The target was 6-carboxy-5,6,7,8-tetrahydropterin synthase.

Target sequence: MIYITRKASFNAAHKLSRPDWTEAQNTEVYGKCANPNWHGHNYQLYVTVKGEINPETGFLVDLKWLKDITNTYVVDKIDHKNLNLDVDFMKGKLASTENLAIAIWEELVNLIAESGAQLHSIKIYETENNFVEYFGQ

Starting binder: VIRYEVEKDTVFIFKKDEDGDEIIISFPLEDALDLLEVALRTYGTEYDDDGVRPPSEEEMERAVAEVEALARR

The predicted pose of the binder on its target:
Amino acid sequence: MIYITRKASFNAAHKLSRPDWTEAQNTEVYGKCANPNWHGHNYQLYVTVKGEINPETGFLVDLKWLKDITNTYVVDKIDHKNLNLDVDFMKGKLASTENLAIAIWEELVNLIAESGAQLHSIKIYETENNFVEYFGQ
Amino acid sequence: VIRYEVEKDTVFIFKKDEDGDEIIISFPLEDALDLLEVALRTYGTEYDDDGVRPPSEEEMERAVAEVEALARR
């Protein structure tokens, strides 16, 4: 079993808000993260795939391909955008880092499975010391 | 130079792509006898200002000898 992790970076604005709550209710629950003016993070994304080396190709996955699908389906959709307003795969979801990790998993899992590899995890650092890691379960 | 580490019975190979993005290849230390050389030949290339540089034969021999010695303990 071989594991391959690619790191990517993007920045995005977000806030934590339920649209069916008042501003006071959102502030009580989410605190500063509910600021109506949004706030931004420089996210670090780690996409980890796993599997066996394919005897016909000599590799688990083409690294250029993995970069290209991550950029096309995830990074280019998020970078310099607003998670609440501008990212289609986040529509209807609380813009938490946990939900971002789950949504990114859902965008990539089938593409990676079609390559013959398996998506192992999505890890997102919201700050240097705060991260979420999602394993698809 | 090949960048690798062994930590908690896992082998890690570190590289950067042409844009400087970090890539990490890993596998269990117990699999190093079967996987290390092919992983280094397939994924162990470096990107620098002059393009893609494969590992030298000396770098390969040193890395393989060190990791295999750890795997046999």
């Amino acid at each position: 079993m071989i594991y391959i992790t690619r790191k990517a970076s993007f920045n995005a604005a977000h806030k934590l808000s339920r649209p069916d709550w008042t501003e006071a209710q959102n502030t009580e629950v989410y605190g500063k993260c509910a600021n109506p003016n949004w706030h931004g993070h420089n996210y670090q994304l780690y996409v980890t795939v796993k599997g066996e080396i394919n005897p016909e190709t000599g590799f688990l996955v083409d690294l250029k391909w993995l970069k290209d699908i991550t950029n096309t389906y995830v990074v280019d959709k998020i970078d310099h955008k607003n998670l609440n307003l501008d990212v289609d795969f986040m529509k209807g979801k609380l813009a938490s880092t946990e939900n971002l990790a789950i949504a990114i998993w859902e965008e990539l899992v089938n593409l990676i499975a079609e390559s013959g590899a398996q998506l192992h995890s999505i890890k997102i650092y919201e700050t240097e010391n705060n991260f979420v890691e999602y394993f698809g379960q | 130079v090949i960048r690798y580490e062994v930590e908690k019975d896992t082998v890690f190979i570190f590289k950067k792509d042409e844009d400087g993005d970090e890539i990490i290849i890993s596998f269990p230390l117990e699999d190093a006898l079967d996987l290390l050389e092919v992983a280094l030949r397939t994924y162990g290339t470096e990107y620098d200002d002059d393009g893609v540089r494969p590992p030298s034969e000396e770098e390969m021999e040193r890395a393989v000898a060190e990791v295999e010695a750890l795997a046999r303990r």

All structures and changes in binding described here were computed, and none was measured.

The starting binder served as the first template, the best design so far, and received D19K/Y43N. Its loop residue Asp19 formed a salt bridge with target Lys67, while Tyr43, in helix 1, lay against target Ile4, Phe59 and Leu63 and hydrogen-bonded to the backbone of Leu60 and Val61. Predicted binding under D19K/Y43N was impaired. The candidate could not be placed reliably on the target. Charge repulsion and the loss of a large aromatic ring were both plausible causes.

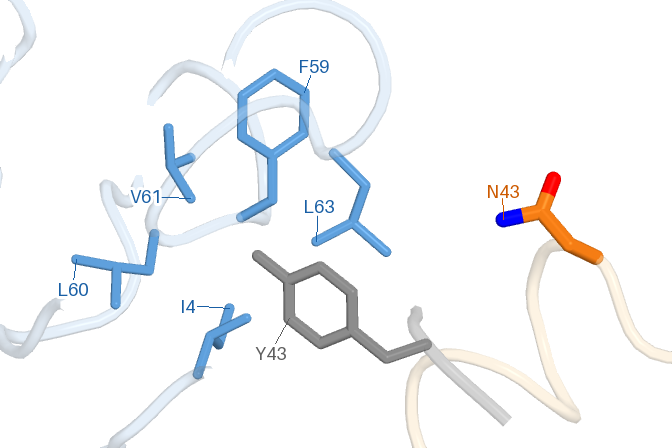
Y43N, laid onto the earlier pose near target Ile4, Phe59 and Leu63, with the old side chain gray, the new one orange and target residues blue. Only one of the repeated predictions is pictured each time, with dashes for its possible hydrogen bonds; the text goes by what most predictions agree on, which may be fewer bonds.

D31L replaced a binder loop aspartate that only grazed target Met1. The variant's predicted affinity decreased. Its pose was uncertain, and so faint an original contact offered little explanation.

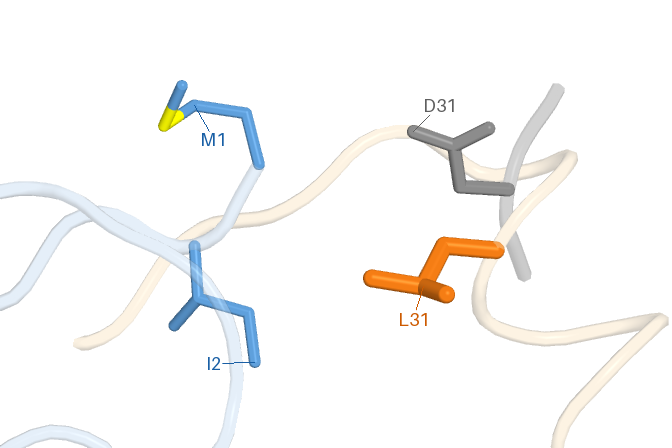
D31L near target Met1 and Ile2.

I13M altered a residue in the binder's strand 2 that had no lasting contact with the target. One would expect this variant to bind more weakly than the template. Again no dependable pose emerged, and the contacts gave no reason.

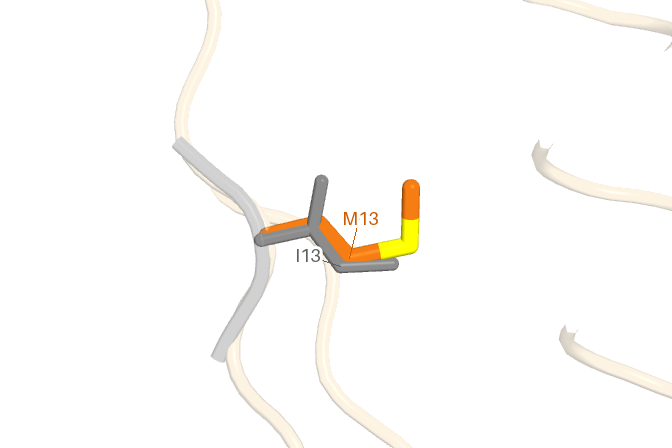
I13M, with no target residue close enough to draw.

E37P/T42Q changed helix 1, where Glu37 made no persistent target contact and Thr42 rested on target Phe59. Introducing the pair brought a large improvement in predicted binding, and the candidate became the template. Pro37 stayed off the target, while Gln42 reached both Gly58 and Phe59. The longer glutamine may have fitted this target loop better, although an effect of proline on the helix could not be excluded.

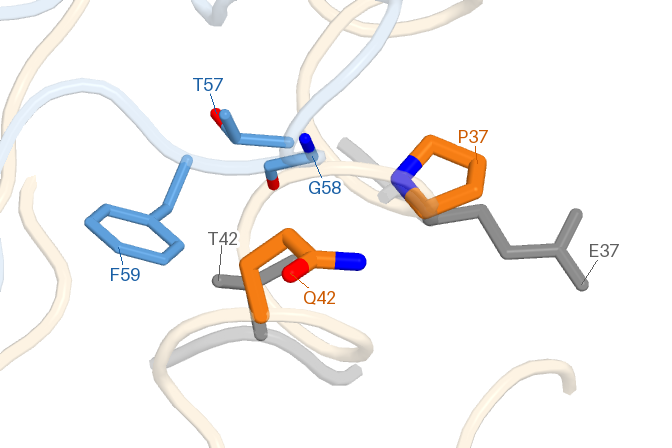
T42Q and E37P, with target Thr57, Gly58 and Phe59.

R62A removed an arginine in the binder's helix 2 that did not engage the target. Modelled binding was essentially preserved. Ala62 was equally uninvolved, as expected away from the interface, and the template was kept.

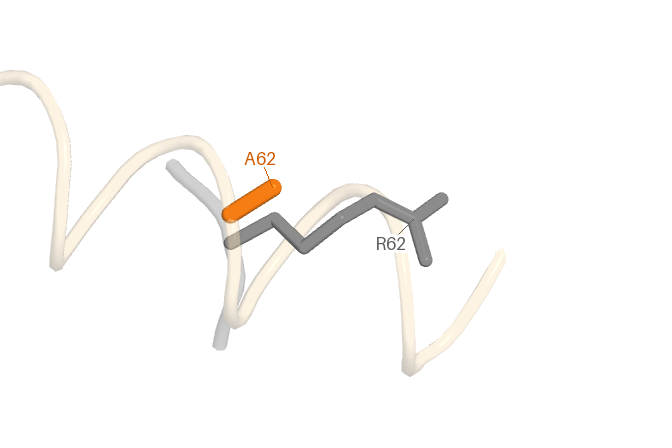
R62A, with no target residue within drawing range.

The next candidate carried D17Q/I24H/V38W. In the binder, Asp17 of strand 2 formed salt bridges with target Arg6 and Lys67, Ile24 of strand 3 paired backbone to backbone with target Thr5, and Val38 of helix 1 touched target Ile53. The variant's computed affinity decreased. Gln17 merely brushed Arg6, whereas His24 kept the pairing and added contacts to Thr5. Trp38 spread over target Ile2, Ile53 and Leu60 and bonded to the Gly58 backbone. Lost salt bridges, including one from binder Asp21 to Lys67, may have outweighed these additions.

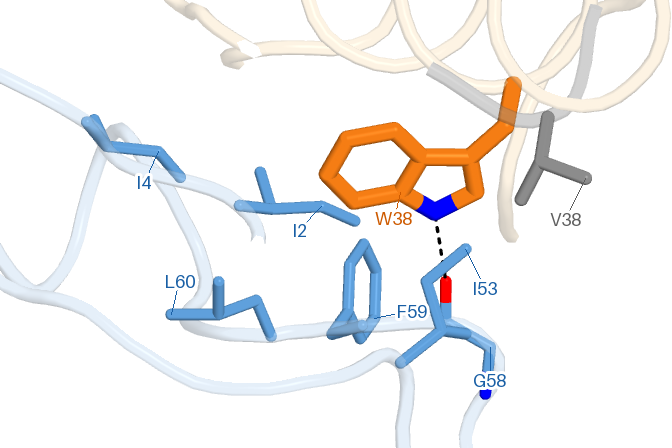
V38W among target Ile2, Ile53, Gly58 and Leu60.

In L35Y/P54E, the binder's Leu35, in helix 1, had only skimmed target Met1, and its loop residue Pro54 had no regular target contact. One would expect this variant to bind more tightly, and it became the template. Tyr35 lay against target Met1, Ile2 and Ile53 and hydrogen-bonded to Glu52 and the Met1 backbone, while Glu54 stayed clear. Elsewhere, binder Arg41 engaged target Gly58 and Phe59, binder Glu22 paired with target Lys7, and Tyr43 lost some contacts. A ring with a polar tip seemed suited to this mixed patch, though the tyrosine was not tested alone.

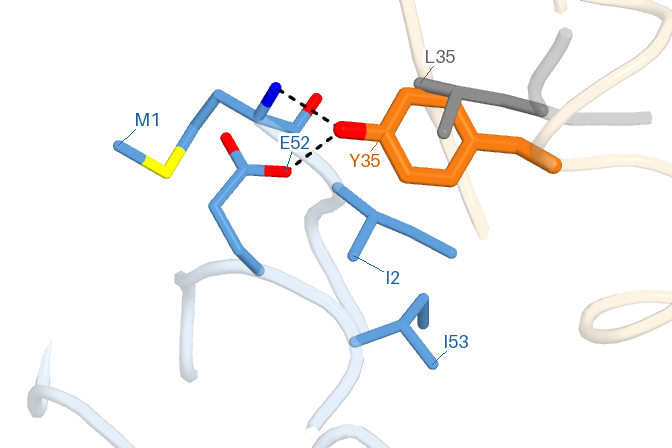
L35Y beside target Met1, Ile2, Glu52 and Ile53.

E46A shortened a helix 1 glutamate that had no stable target contact in this template. The mutation produced a steep decline in predicted binding. Ala46 made no contact either, but binder Arg41 lost its hold on target Gly58 and Phe59 as other contacts shifted. The glutamate may have helped position the helix or complemented nearby positive charge, but the contacts did not account for so large a drop.

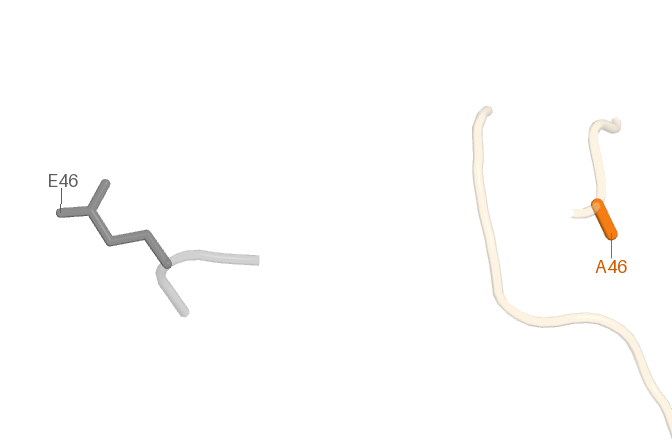
E46A, with the old binder laid onto the new pose and no target residue near enough to draw.

I23K changed a strand 3 isoleucine that leaned on target Arg6. Predicted binding was severely impaired. Lys23 still touched Arg6 but brought a positive charge close to it, and the salt bridges from binder Asp21 to target Lys67 and from Glu22 to target Lys7 disappeared. Repulsion on this basic surface was the likely cause.

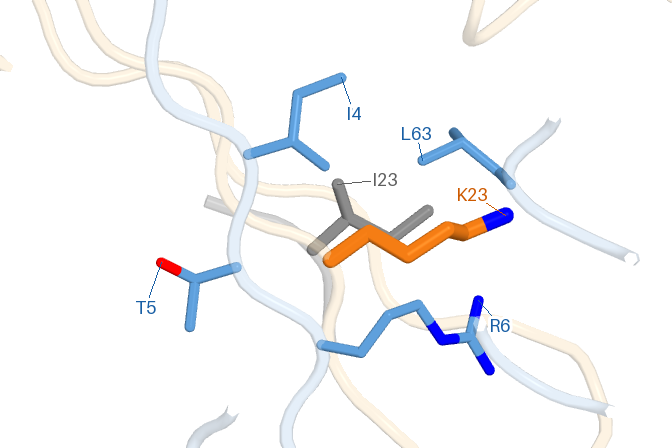
I23K with target Ile4, Thr5, Arg6 and Leu63.

F27W enlarged the strand 3 ring that sat against target Ile2. The variant's modelled affinity fell sharply. Trp27 retained that contact, but binder Arg41 let go of target Gly58 and Phe59, which Gln42 touched instead. The bulkier indole may have nudged helix 1 out of position.

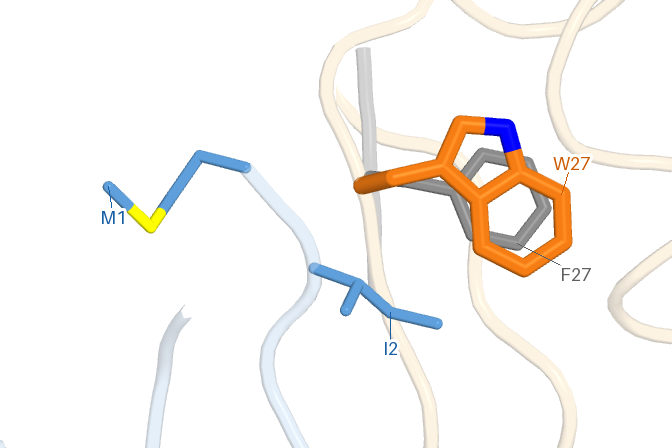
F27W beside target Met1 and Ile2.

D21N/S26H/V52P followed. In the binder's strand 3, Asp21 formed a salt bridge with target Lys67 and Ser26 paired with the target's Tyr3 backbone, while loop residue Val52 touched target Phe59. One would expect this variant to bind more tightly, and it was adopted as the template. His26 kept the pairing and also lay against Tyr3, Asn21 settled on target Lys7, and Pro52 showed no sustained contact. Binder Gln42 gained target Ile4 and Phe59, while Glu22 left Lys7. The added ring contact may have helped, but the mutations' shares could not be separated.

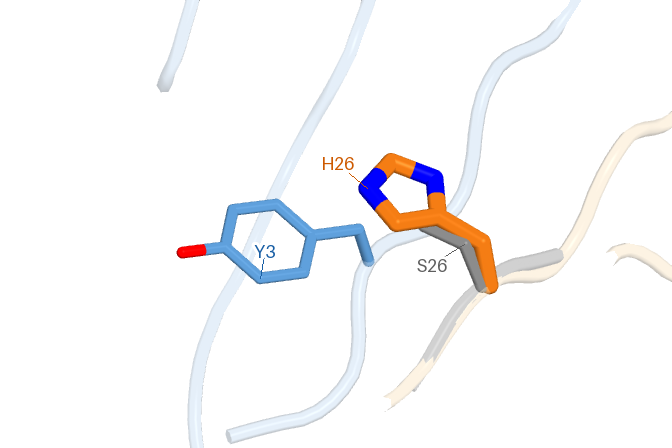
S26H next to target Tyr3.

V38W/R41S/T45H altered helix 1. Val38 touched target Ile53, Arg41 bonded to the target's Gly58 backbone, and Thr45 met target Phe59 and Asp62 and bonded to the Leu63 backbone. Introducing these mutations led to a decline in predicted binding. Trp38 again covered a broad patch, but Ser41 and His45 both came away from the target, and binder Gln42 lost its hydrogen bonds to the backbone of target Leu60 and Val61. Extra hydrophobic contact apparently could not replace this polar network.

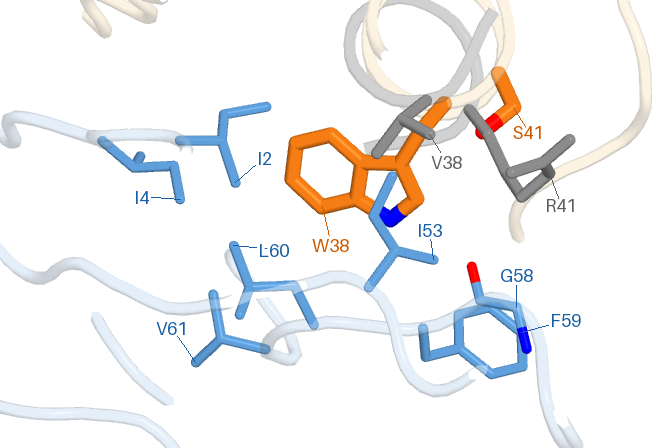
V38W and R41S with target Ile2, Ile53 and Gly58 through Val61.

D17L replaced the binder aspartate that bridged target Arg6 and Lys67. Computed binding was greatly impaired. Leu17 scarcely reached Arg6, and binder Asp19 also lost its salt bridge to Lys67. Together with the earlier glutamine variant, this suggested that the position needed a negative charge.

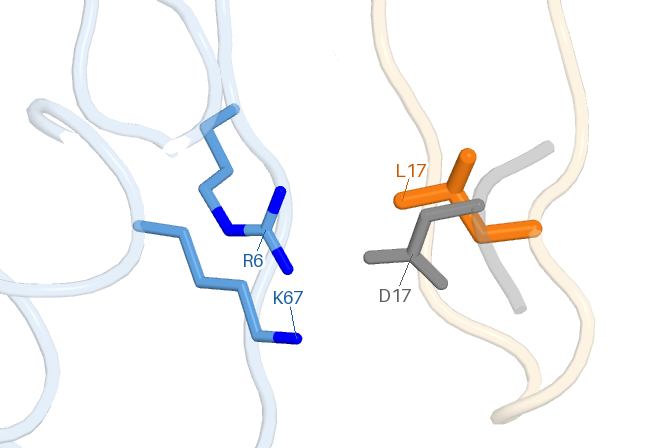
D17L near target Arg6 and Lys67.

I24S/P28W changed the binder's strand 3, where Ile24 paired with target Thr5 and Pro28 was in marginal contact with target Met1. The variant's predicted affinity decreased. Ser24 kept the backbone pairing, and Trp28 found no lasting partner. The contacts barely changed, so the cause may have lain in the shape or stability of the strand.

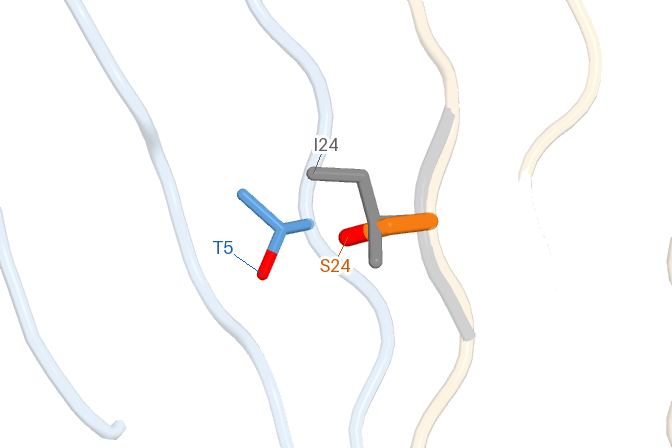
I24S opposite target Thr5.

I13M was tried on the current template, where binder Ile13 still had no sustained target contact. One would expect this variant to bind more tightly, and it became the template. Met13 stayed off the target, while binder Asp17 lost its bridge to target Lys67 and Gln42 left target Phe59. The contacts did not explain the gain, and the mutation's earlier setback suggested dependence on the surrounding sequence.

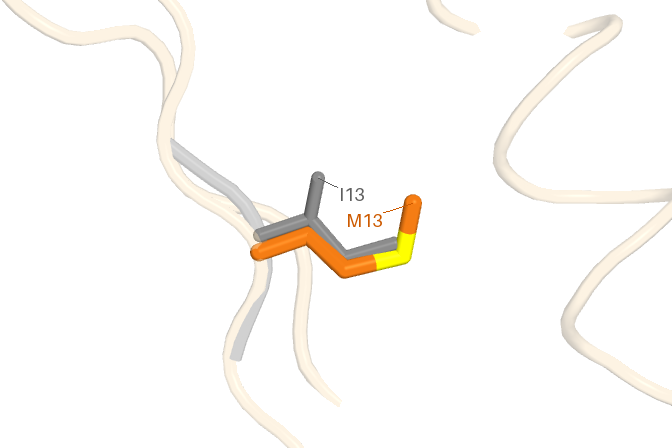
I13M, with no target residue close enough to show.

Y35R/V38H/Y43W returned to helix 1. Tyr35 touched target Met1 and Ile2 and hydrogen-bonded to Met1 and Glu52, Val38 met target Ile53, and Tyr43 by now only brushed target Leu63. The combination gave a decline in modelled binding. Arg35 formed a salt bridge with Glu52 but gave up Met1 and Ile2, while His38 and Trp43 kept their predecessors' contacts. The charge pair was perhaps a poor exchange for the tyrosine ring.

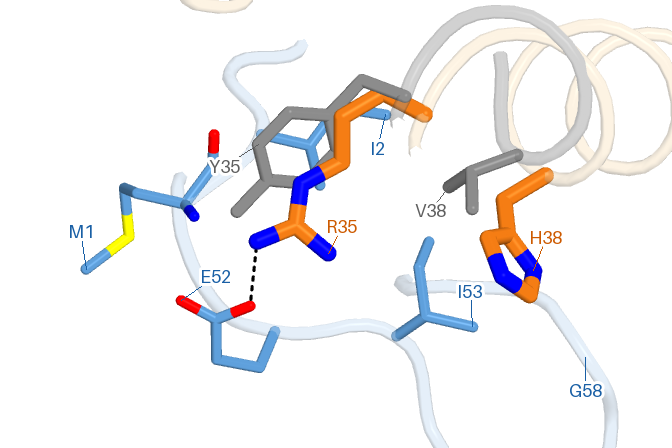
Y35R and V38H with target Met1, Ile2, Glu52 and Ile53.

In I24V/Q42W, binder Ile24 had paired with target Thr5, and Gln42 had touched target Ile4 and Val61 while bonding to the backbone of Leu60 and Val61. Predicted binding was strongly impaired. Val24 preserved the pairing, but Trp42 shifted to target Gly58 and Phe59. Binder Arg41 lost its bond to Gly58, and Thr45 came off target Phe59 and Asp62. The indole probably could not occupy the glutamine's site, though a contribution from Val24 remained possible.

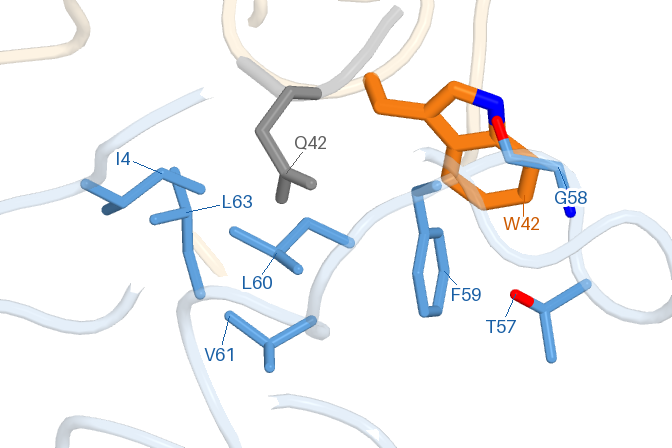
Q42W with target Ile4, Gly58, Phe59, Leu60 and Val61.

The best design overall carried I13M/D21N/S26H/L35Y/E37P/T42Q/V52P/P54E. It had a confidently modelled interface and was predicted to bind far better than the starting binder.

Final binder: VIRYEVEKDTVFMFKKDEDGNEIIIHFPLEDALDYLPVALRQYGTEYDDDGPREPSEEEMERAVAEVEALARR

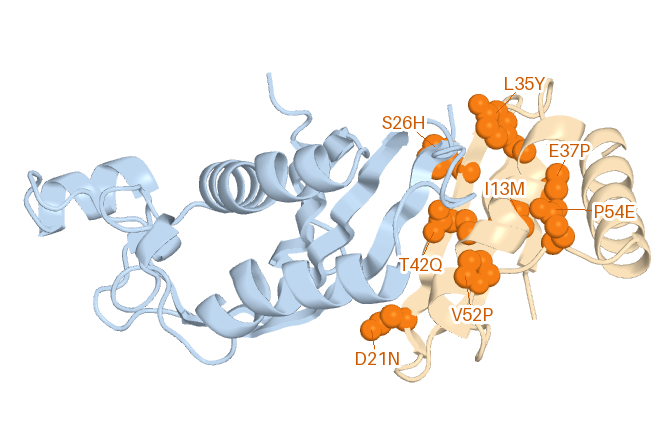
The whole final complex, with the target pale blue, the binder pale orange and side chains that differ from the start as orange spheres.

The predictions favored a binder strand paired with target Tyr3 and Thr5 through His26 and Ile24, with hydrophobic Ile23, Ile25 and Phe27 covering target Ile2, Ile4, Leu63 and the side of Arg6. They also favored acids facing the target's basic residues. In the final model, binder Asp19 paired with Lys67, and Asp17 and Glu46 both paired with Arg6, a contact that may explain the earlier cost of E46A.

Along helix 1, the preferred set was a tyrosine at 35 for target Met1, Ile2 and Glu52, a small hydrophobic residue at 38 for Ile53, and Arg41, Gln42 and Thr45 to hydrogen-bond with the target backbone between Gly58 and Leu63. The clearest things to avoid were removing the acid at binder position 17 or 46, a positive charge at 23 and tryptophan at 27. Tryptophan at 38 or 42 was also disfavored, although it was tested only alongside other mutations.